Minibinder design against the Bullifex EVE domain-containing protein

Target sequence: MDREAIEFIKEKESQIGAKIGWRTFSTWFGSNNGILREYGVFLCAFDDSLYFEDFERLPTFLGYPIQRKKKVEYVRYDRTIKASDIKAITLVRKRDAEKAIREKALNPLPKANKLISLFAKTVTQVELSSGELLYFELISIKEFEKIVKELKNGSI

Starting binder sequence: QRERRRRRLLNAIFDNYFELVGRTGEDPRRLMNQVVDLAARQLGMSRSEVVRRFREYVEKNFQ

The predicted pose of the binder on its target:
Amino acid sequence: MDREAIEFIKEKESQIGAKIGWRTFSTWFGSNNGILREYGVFLCAFDDSLYFEDFERLPTFLGYPIQRKKKVEYVRYDRTIKASDIKAITLVRKRDAEKAIREKALNPLPKANKLISLFAKTVTQVELSSGELLYFELISIKEFEKIVKELKNGSI
Amino acid sequence: QRERRRRRLLNAIFDNYFELVGRTGEDPRRLMNQVVDLAARQLGMSRSEVVRRFREYVEKNFQ
Repeated sequence: MDREAIEFIKEKESQIGAKIGWRTFSTWFGSNNGILREYGVFLCAFDDSLYFEDFERLPTFLGYPIQRKKKVEYVRYDRTIKASDIKAITLVRKRDAEKAIREKALNPLPKANKLISLFAKTVTQVELSSGELLYFELISIKEFEKIVKELKNGSI
Repeated sequence: QRERRRRRLLNAIFDNYFELVGRTGEDPRRLMNQVVDLAARQLGMSRSEVVRRFREYVEKNFQ
């Protein structure tokens, strides 16, 4: 493992107060509470929980980095979720998730069928027992489902 | 300080790529495209710059 990557992970472990057992990145995050964060997300597992935080995205113009003159101050969004609070994990259309977030829709979106998944962008819908819906653009929903199952069983 | 933090994040993303390849058995080229897109979008880098930094990462850590 690269030295810089080890330092990054050690910093996160110190912040969380626990050893990270699994980690990934997501390119996108949203919640039906009206939070839409088009930021990269570091997502990890420890003990019985998932932890995630976004990281600031540098603005671009016509594909080139720019410095924003009237910059809204970036405030990091972070959260810890017990795996036991996760009720369901569903692959849904990204466009539908964006609408649901914007409209603060209360009901979970239906699973994207196989044909939709082949031709449309999808995201992972995470339904919490509270009724809150979280949306991540994950690399692998199957891996995420496996990790959540392992966290619930105490094997992470 | 800001450049050091960016470098640490970039290298953590690259390290995660190799972990994903080993852990998932998915197509390494597909995963690389996602990693490059992630880094380019989130760190304000061109794709060619990300690829160059990835090559340097590989040379440093695997040679």

The site on the target combines a helix bearing Glu4, Phe8 and Glu11, strands bearing Arg23, Phe25 and Thr27, and nearby residues including Asp2, Phe55, Ile139 and Glu143. The 63-residue binder meets it with three helices. All structures and binding outcomes here are computed, not measured. Each variant is made from the best design so far, called the template, and compared with it.

Variant 1. R7E, E19L and L20F together are predicted to make the binder far less sticky toward the target. No reliable pose emerges. In the template, binder Arg7 and Glu19 form salt bridges with target Glu4 and Arg23, and binder Leu20 rests on target Ile139. The mutations remove both charge pairs and put an acid near Glu4, which may explain the loss.

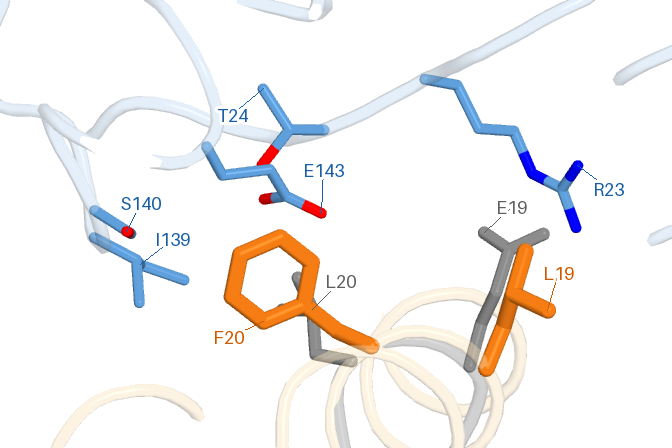
L20F and E19L, overlaid on the template's pose near target Arg23, Ile139 and Glu143, with old side chains gray, new ones orange and target residues blue. These views use one predicted model apiece and draw its polar contacts as dashes; some don't hold up in repeat predictions, and the text doesn't count them.

Variant 2. The I13W, D15V, R41N variant looks like a worse binder than the template in the prediction. Its placement is uncertain. Binder Ile13 normally touches target Phe25, Asp15 pairs with target Arg23, and the Arg41 backbone hydrogen-bonds to target Arg57. Tryptophan may crowd Phe25 and valine cannot form a salt bridge, but no mutation is tested alone.

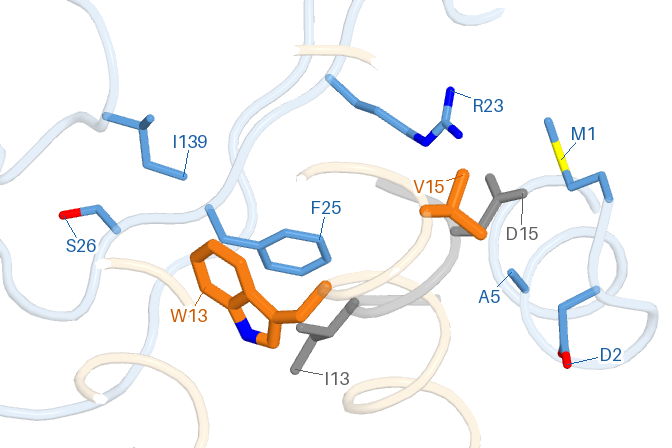
D15V and I13W with target Met1, Ala5, Arg23 and Phe25.

Variant 3. According to the model, R7M with R8E likely diminishes binding greatly. The complex has no dependable arrangement. The two binder arginines form salt bridges with target Glu4 and Glu11 in the template, so a neutral residue and an acid probably suit this negative patch poorly.

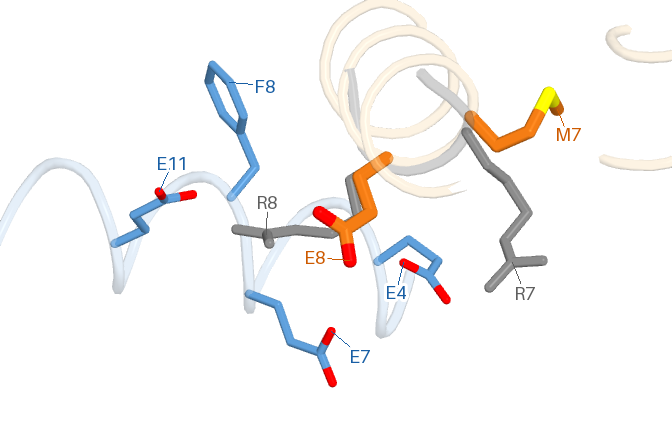
R8E and R7M, overlaid on the template's pose beside target Glu4, Glu7 and Glu11.

Variant 4. With I13Q, predicted binding is on par with the template's. Binder Gln13 lies against target Phe25 as isoleucine does, suggesting that this contact tolerates a polar side chain. Binder Asp15 trades its salt bridge with target Arg23 for a hydrogen bond to the backbone of target Asp2. The mutation is not kept.

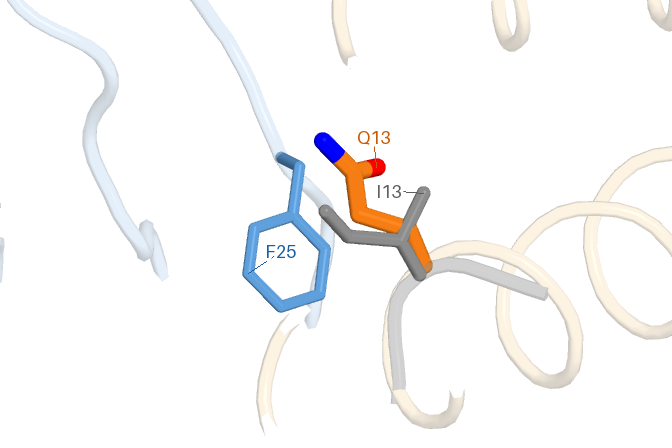
I13Q beside target Phe25.

Variant 5. R8K, R41Q and N61D render the modelled binder much less sticky. The model cannot place it with confidence. Lysine retains the charge that binder Arg8 offers target Glu11, while glutamine removes the charge at binder position 41. Binder Asn61 hydrogen-bonds to target Asp2 in the template, so an aspartate there could be repelled.

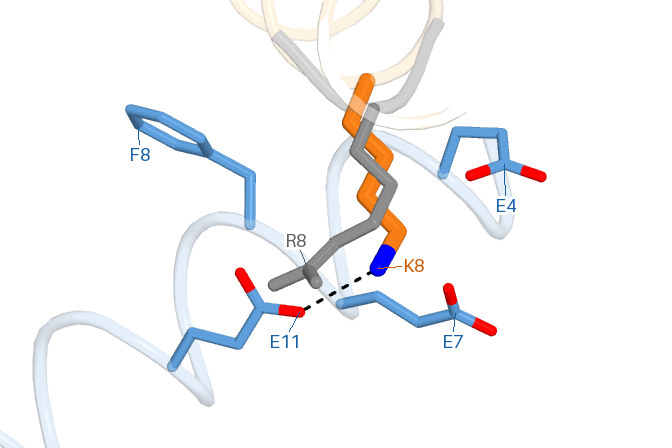
R8K with target Glu4, Glu7, Phe8 and Glu11.

Variant 6. The N11R, Y57R variant is predicted to be a worse binder than the template. Binder Asn11 hydrogen-bonds to target Asp2 and Tyr57 lies against it, but the variant has no trustworthy pose. Although arginines complement that acid in charge, their length and flexibility may fit it less well.

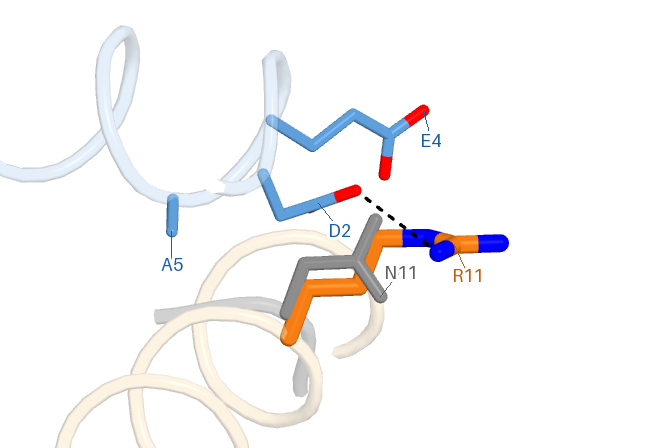
N11R with target Asp2, Glu4 and Ala5.

Variant 7. From what the model says, R5Q with R29A likely enhances binding. Neither binder position, in helix 1 and helix 2 respectively, makes steady contact with the target before or after. Binder Arg7 gains packing against target Glu4, but the contacts do not really explain the improvement. This variant becomes the template.

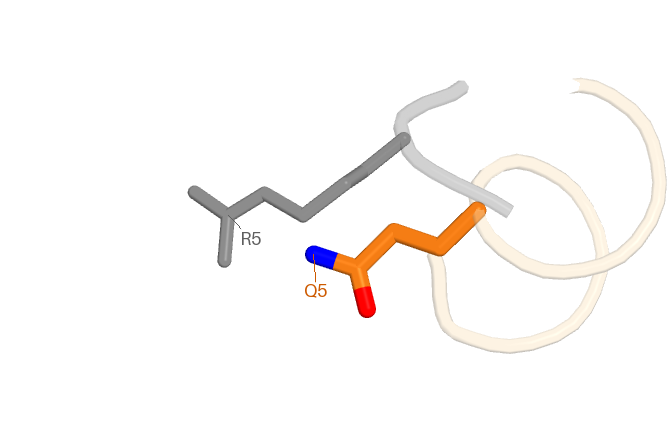
R5Q, with no target residue close enough to be drawn.

Variant 8. For Q42H, computed binding is far stronger than the template's. Binder Gln42, in helix 2, sits against target Thr27, Tyr39, Gly40 and Phe55 and hydrogen-bonds to the backbones of Glu38 and Gly40. Histidine keeps that packing and the Gly40 bond, exchanges the Glu38 bond for packing, and adds a hydrogen bond to Thr27. Its rigid, polar ring plausibly fills this partly aromatic niche while satisfying its polar groups. Q42H is carried forward.

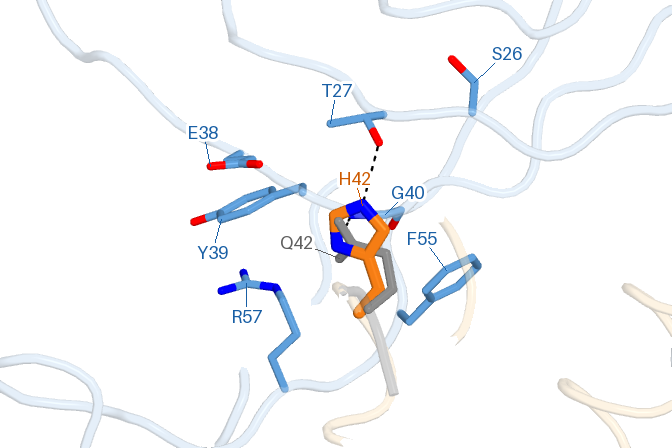
Q42H among target Thr27, Glu38, Tyr39, Gly40 and Phe55.

Variant 9. I13Q, now on the His42 template, leaves the binder no more or less sticky in the prediction. Contact with target Phe25 again survives, and binder Asp15 again switches from target Arg23 to the Asp2 backbone. The template retains Ile13.

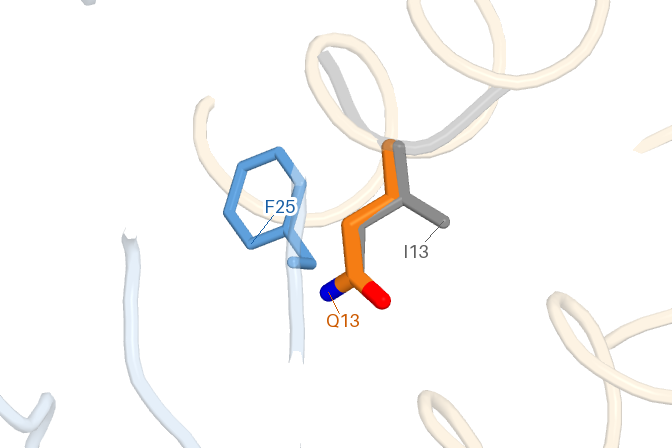
I13Q next to target Phe25.

Variant 10. The modelled E26N variant looks like neither a better nor a worse binder than the template. Binder Glu26, in the loop after helix 1, hydrogen-bonds to target Ser140, which the shorter asparagine only grazes. That bond appears dispensable, and the template is unchanged.

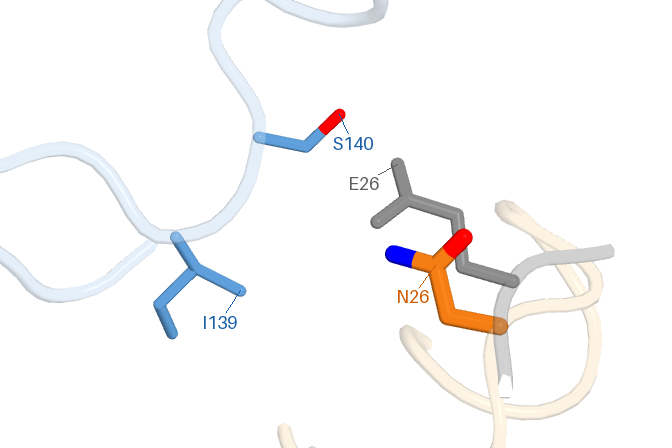
E26N near target Ile139 and Ser140.

Variant 11. The model suggests that R8K with Q34K has little or no effect on binding. Binder Lys8 preserves the salt bridge with target Glu11 and adds one with Glu7. Binder Lys34 touches target Ile139 as glutamine does and also hydrogen-bonds to its backbone. Lysine thus seems acceptable at position 8, which points toward the other mutations as the trouble in variant 5. Neither change is adopted here.

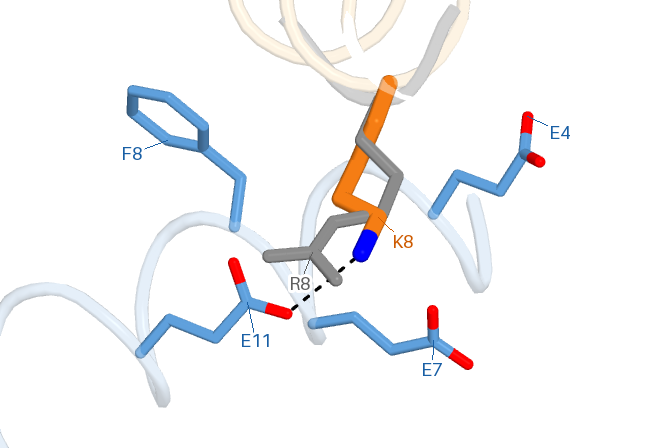
R8K facing target Glu4, Glu7 and Glu11.

Variant 12. With H42K and N61G, expected binding is far weaker than the template's. No convincing pose is found. Lysine lacks the ring that binder His42 sets between target Thr27 and Phe55, and glycine has no side chain to replace the bond from binder Asn61 to target Asp2. Either loss could be responsible.

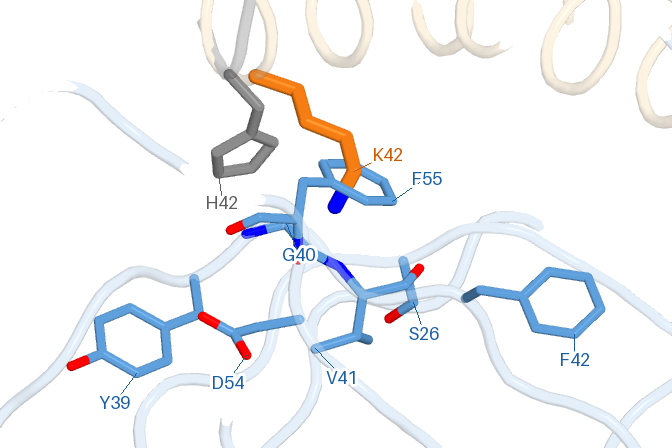
H42K, overlaid on the template's pose near target Tyr39, Gly40 and Phe55.

Variant 13. Q34V and L38R are predicted to make the binder less sticky. Both lie in binder helix 2. Valine loses the contact that Gln34 has with target Ile139, and Arg38 touches target Thr27 instead of Phe25 and Ser26, where leucine rests. A short side chain at 34 and a charged one at 38 probably cover this hydrophobic surface less well.

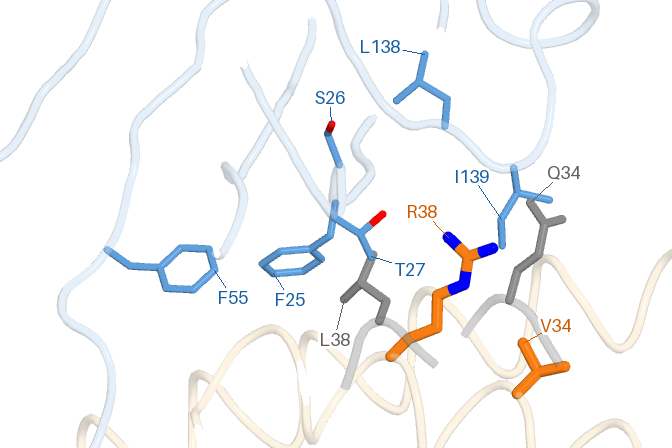
L38R and Q34V with target Phe25, Ser26, Thr27 and Ile139.

Variant 14. The I13F, R41Q variant looks like a poorer binder than the template in the model. Binder Phe13 reaches target Phe55 as well as Phe25. However, binder Arg41 in this template forms salt bridges with target Glu38 and Glu137 and a hydrogen bond with Thr27, whereas glutamine only hydrogen-bonds to Glu38. The missing charge is a plausible cause, though the larger ring at 13 may contribute.

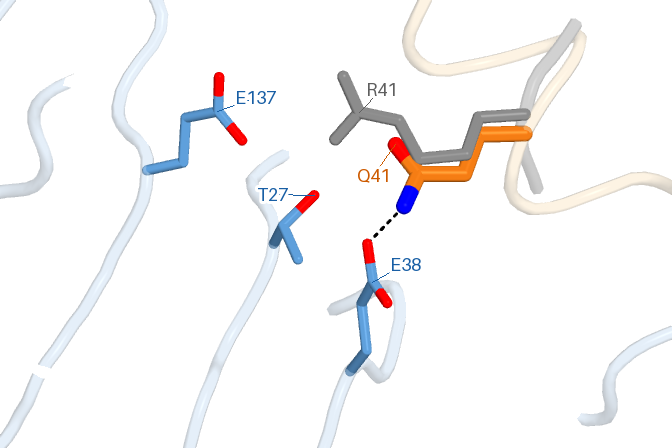
R41Q with target Thr27, Glu38 and Glu137.

Variant 15. By the model's account, R23Q, E26L and K60L likely diminish binding. Binder Arg23 and Lys60 form salt bridges with target Glu143 and Asp2, which their replacements hardly reach. Binder Leu26 only brushes target Ile139 and Ser140. Since variant 10 gives up the Ser140 bond at no evident cost, the lost charge pairs are the likelier explanation.

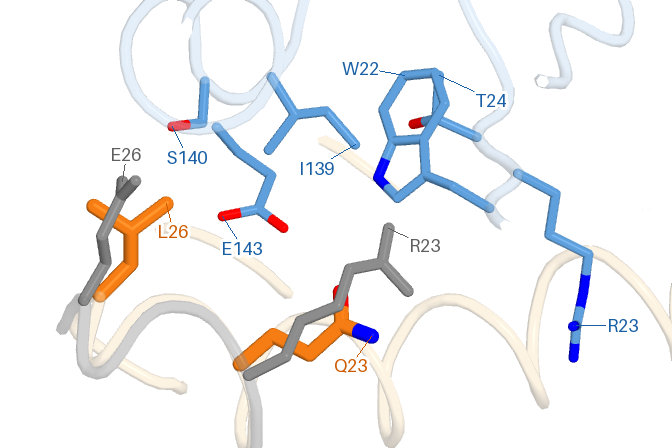
R23Q and E26L near target Ile139, Ser140 and Glu143.

Variant 16. With L9I, E19D and Q34K, predicted binding is stronger than the template's. Binder Ile9 keeps leucine's contacts with target Phe8 and Phe55 but leaves Phe25. Binder Asp19 still pairs with target Arg23, and Lys34 still touches target Ile139. Meanwhile, binder Asn16 shifts its hydrogen bonding from the target Arg23 backbone to Thr24 and the Phe25 backbone. Helix 1 may sit better on this strand, but no single mutation can be credited. All three are kept.

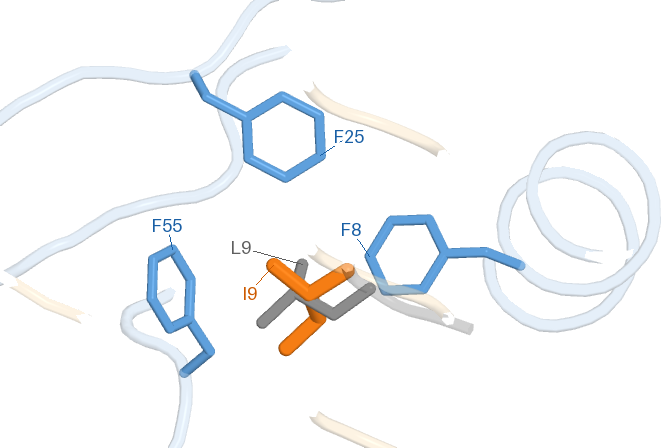
L9I with target Phe8, Phe25 and Phe55.

The best design overall is variant 16, which carries R5Q, L9I, E19D, R29A, Q34K and Q42H. It has a confidently modelled interface and is predicted to bind far better than the starting design.

Final binder sequence: QRERQRRRILNAIFDNYFDLVGRTGEDPARLMNKVVDLAARHLGMSRSEVVRRFREYVEKNFQ

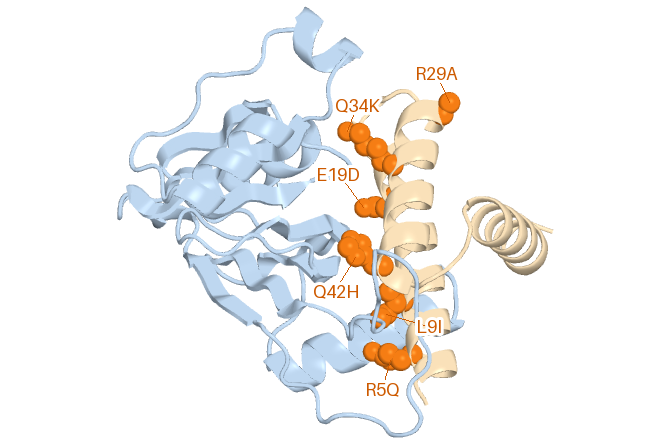
The final complex, with the target pale blue, the binder pale orange and side chains that differ from the start as orange spheres.

The predictions favor a hydrophobic center with matched charges around it. Binder Ile9, Ala12, Ile13 and Leu38 cover target Phe8, Phe25 and Phe55, with glutamine tolerated at 13, while Leu20 and Lys34 rest on target Ile139. The clearest single preference is histidine at binder position 42, packed by target Phe55 and hydrogen-bonded to Thr27 and the Gly40 backbone. Binder Asn16 supplies hydrogen bonds along the target strand.

Around this center, the predictions favor positive side chains at binder positions 7, 8, 23, 41 and 60, facing target Glu4, Glu11, Glu143, Glu38 with Glu137, and Asp2, respectively. Acids at 15 and 19 meet target Arg23, and Asn11, Tyr57 and Asn61 surround target Asp2. Changes to avoid, all inferred from combined mutations, are acids at 7, 8 or 61, loss of charge at 23, 41 or 60, large aromatics at 13, arginine at 11, 38 or 57, and lysine at 42.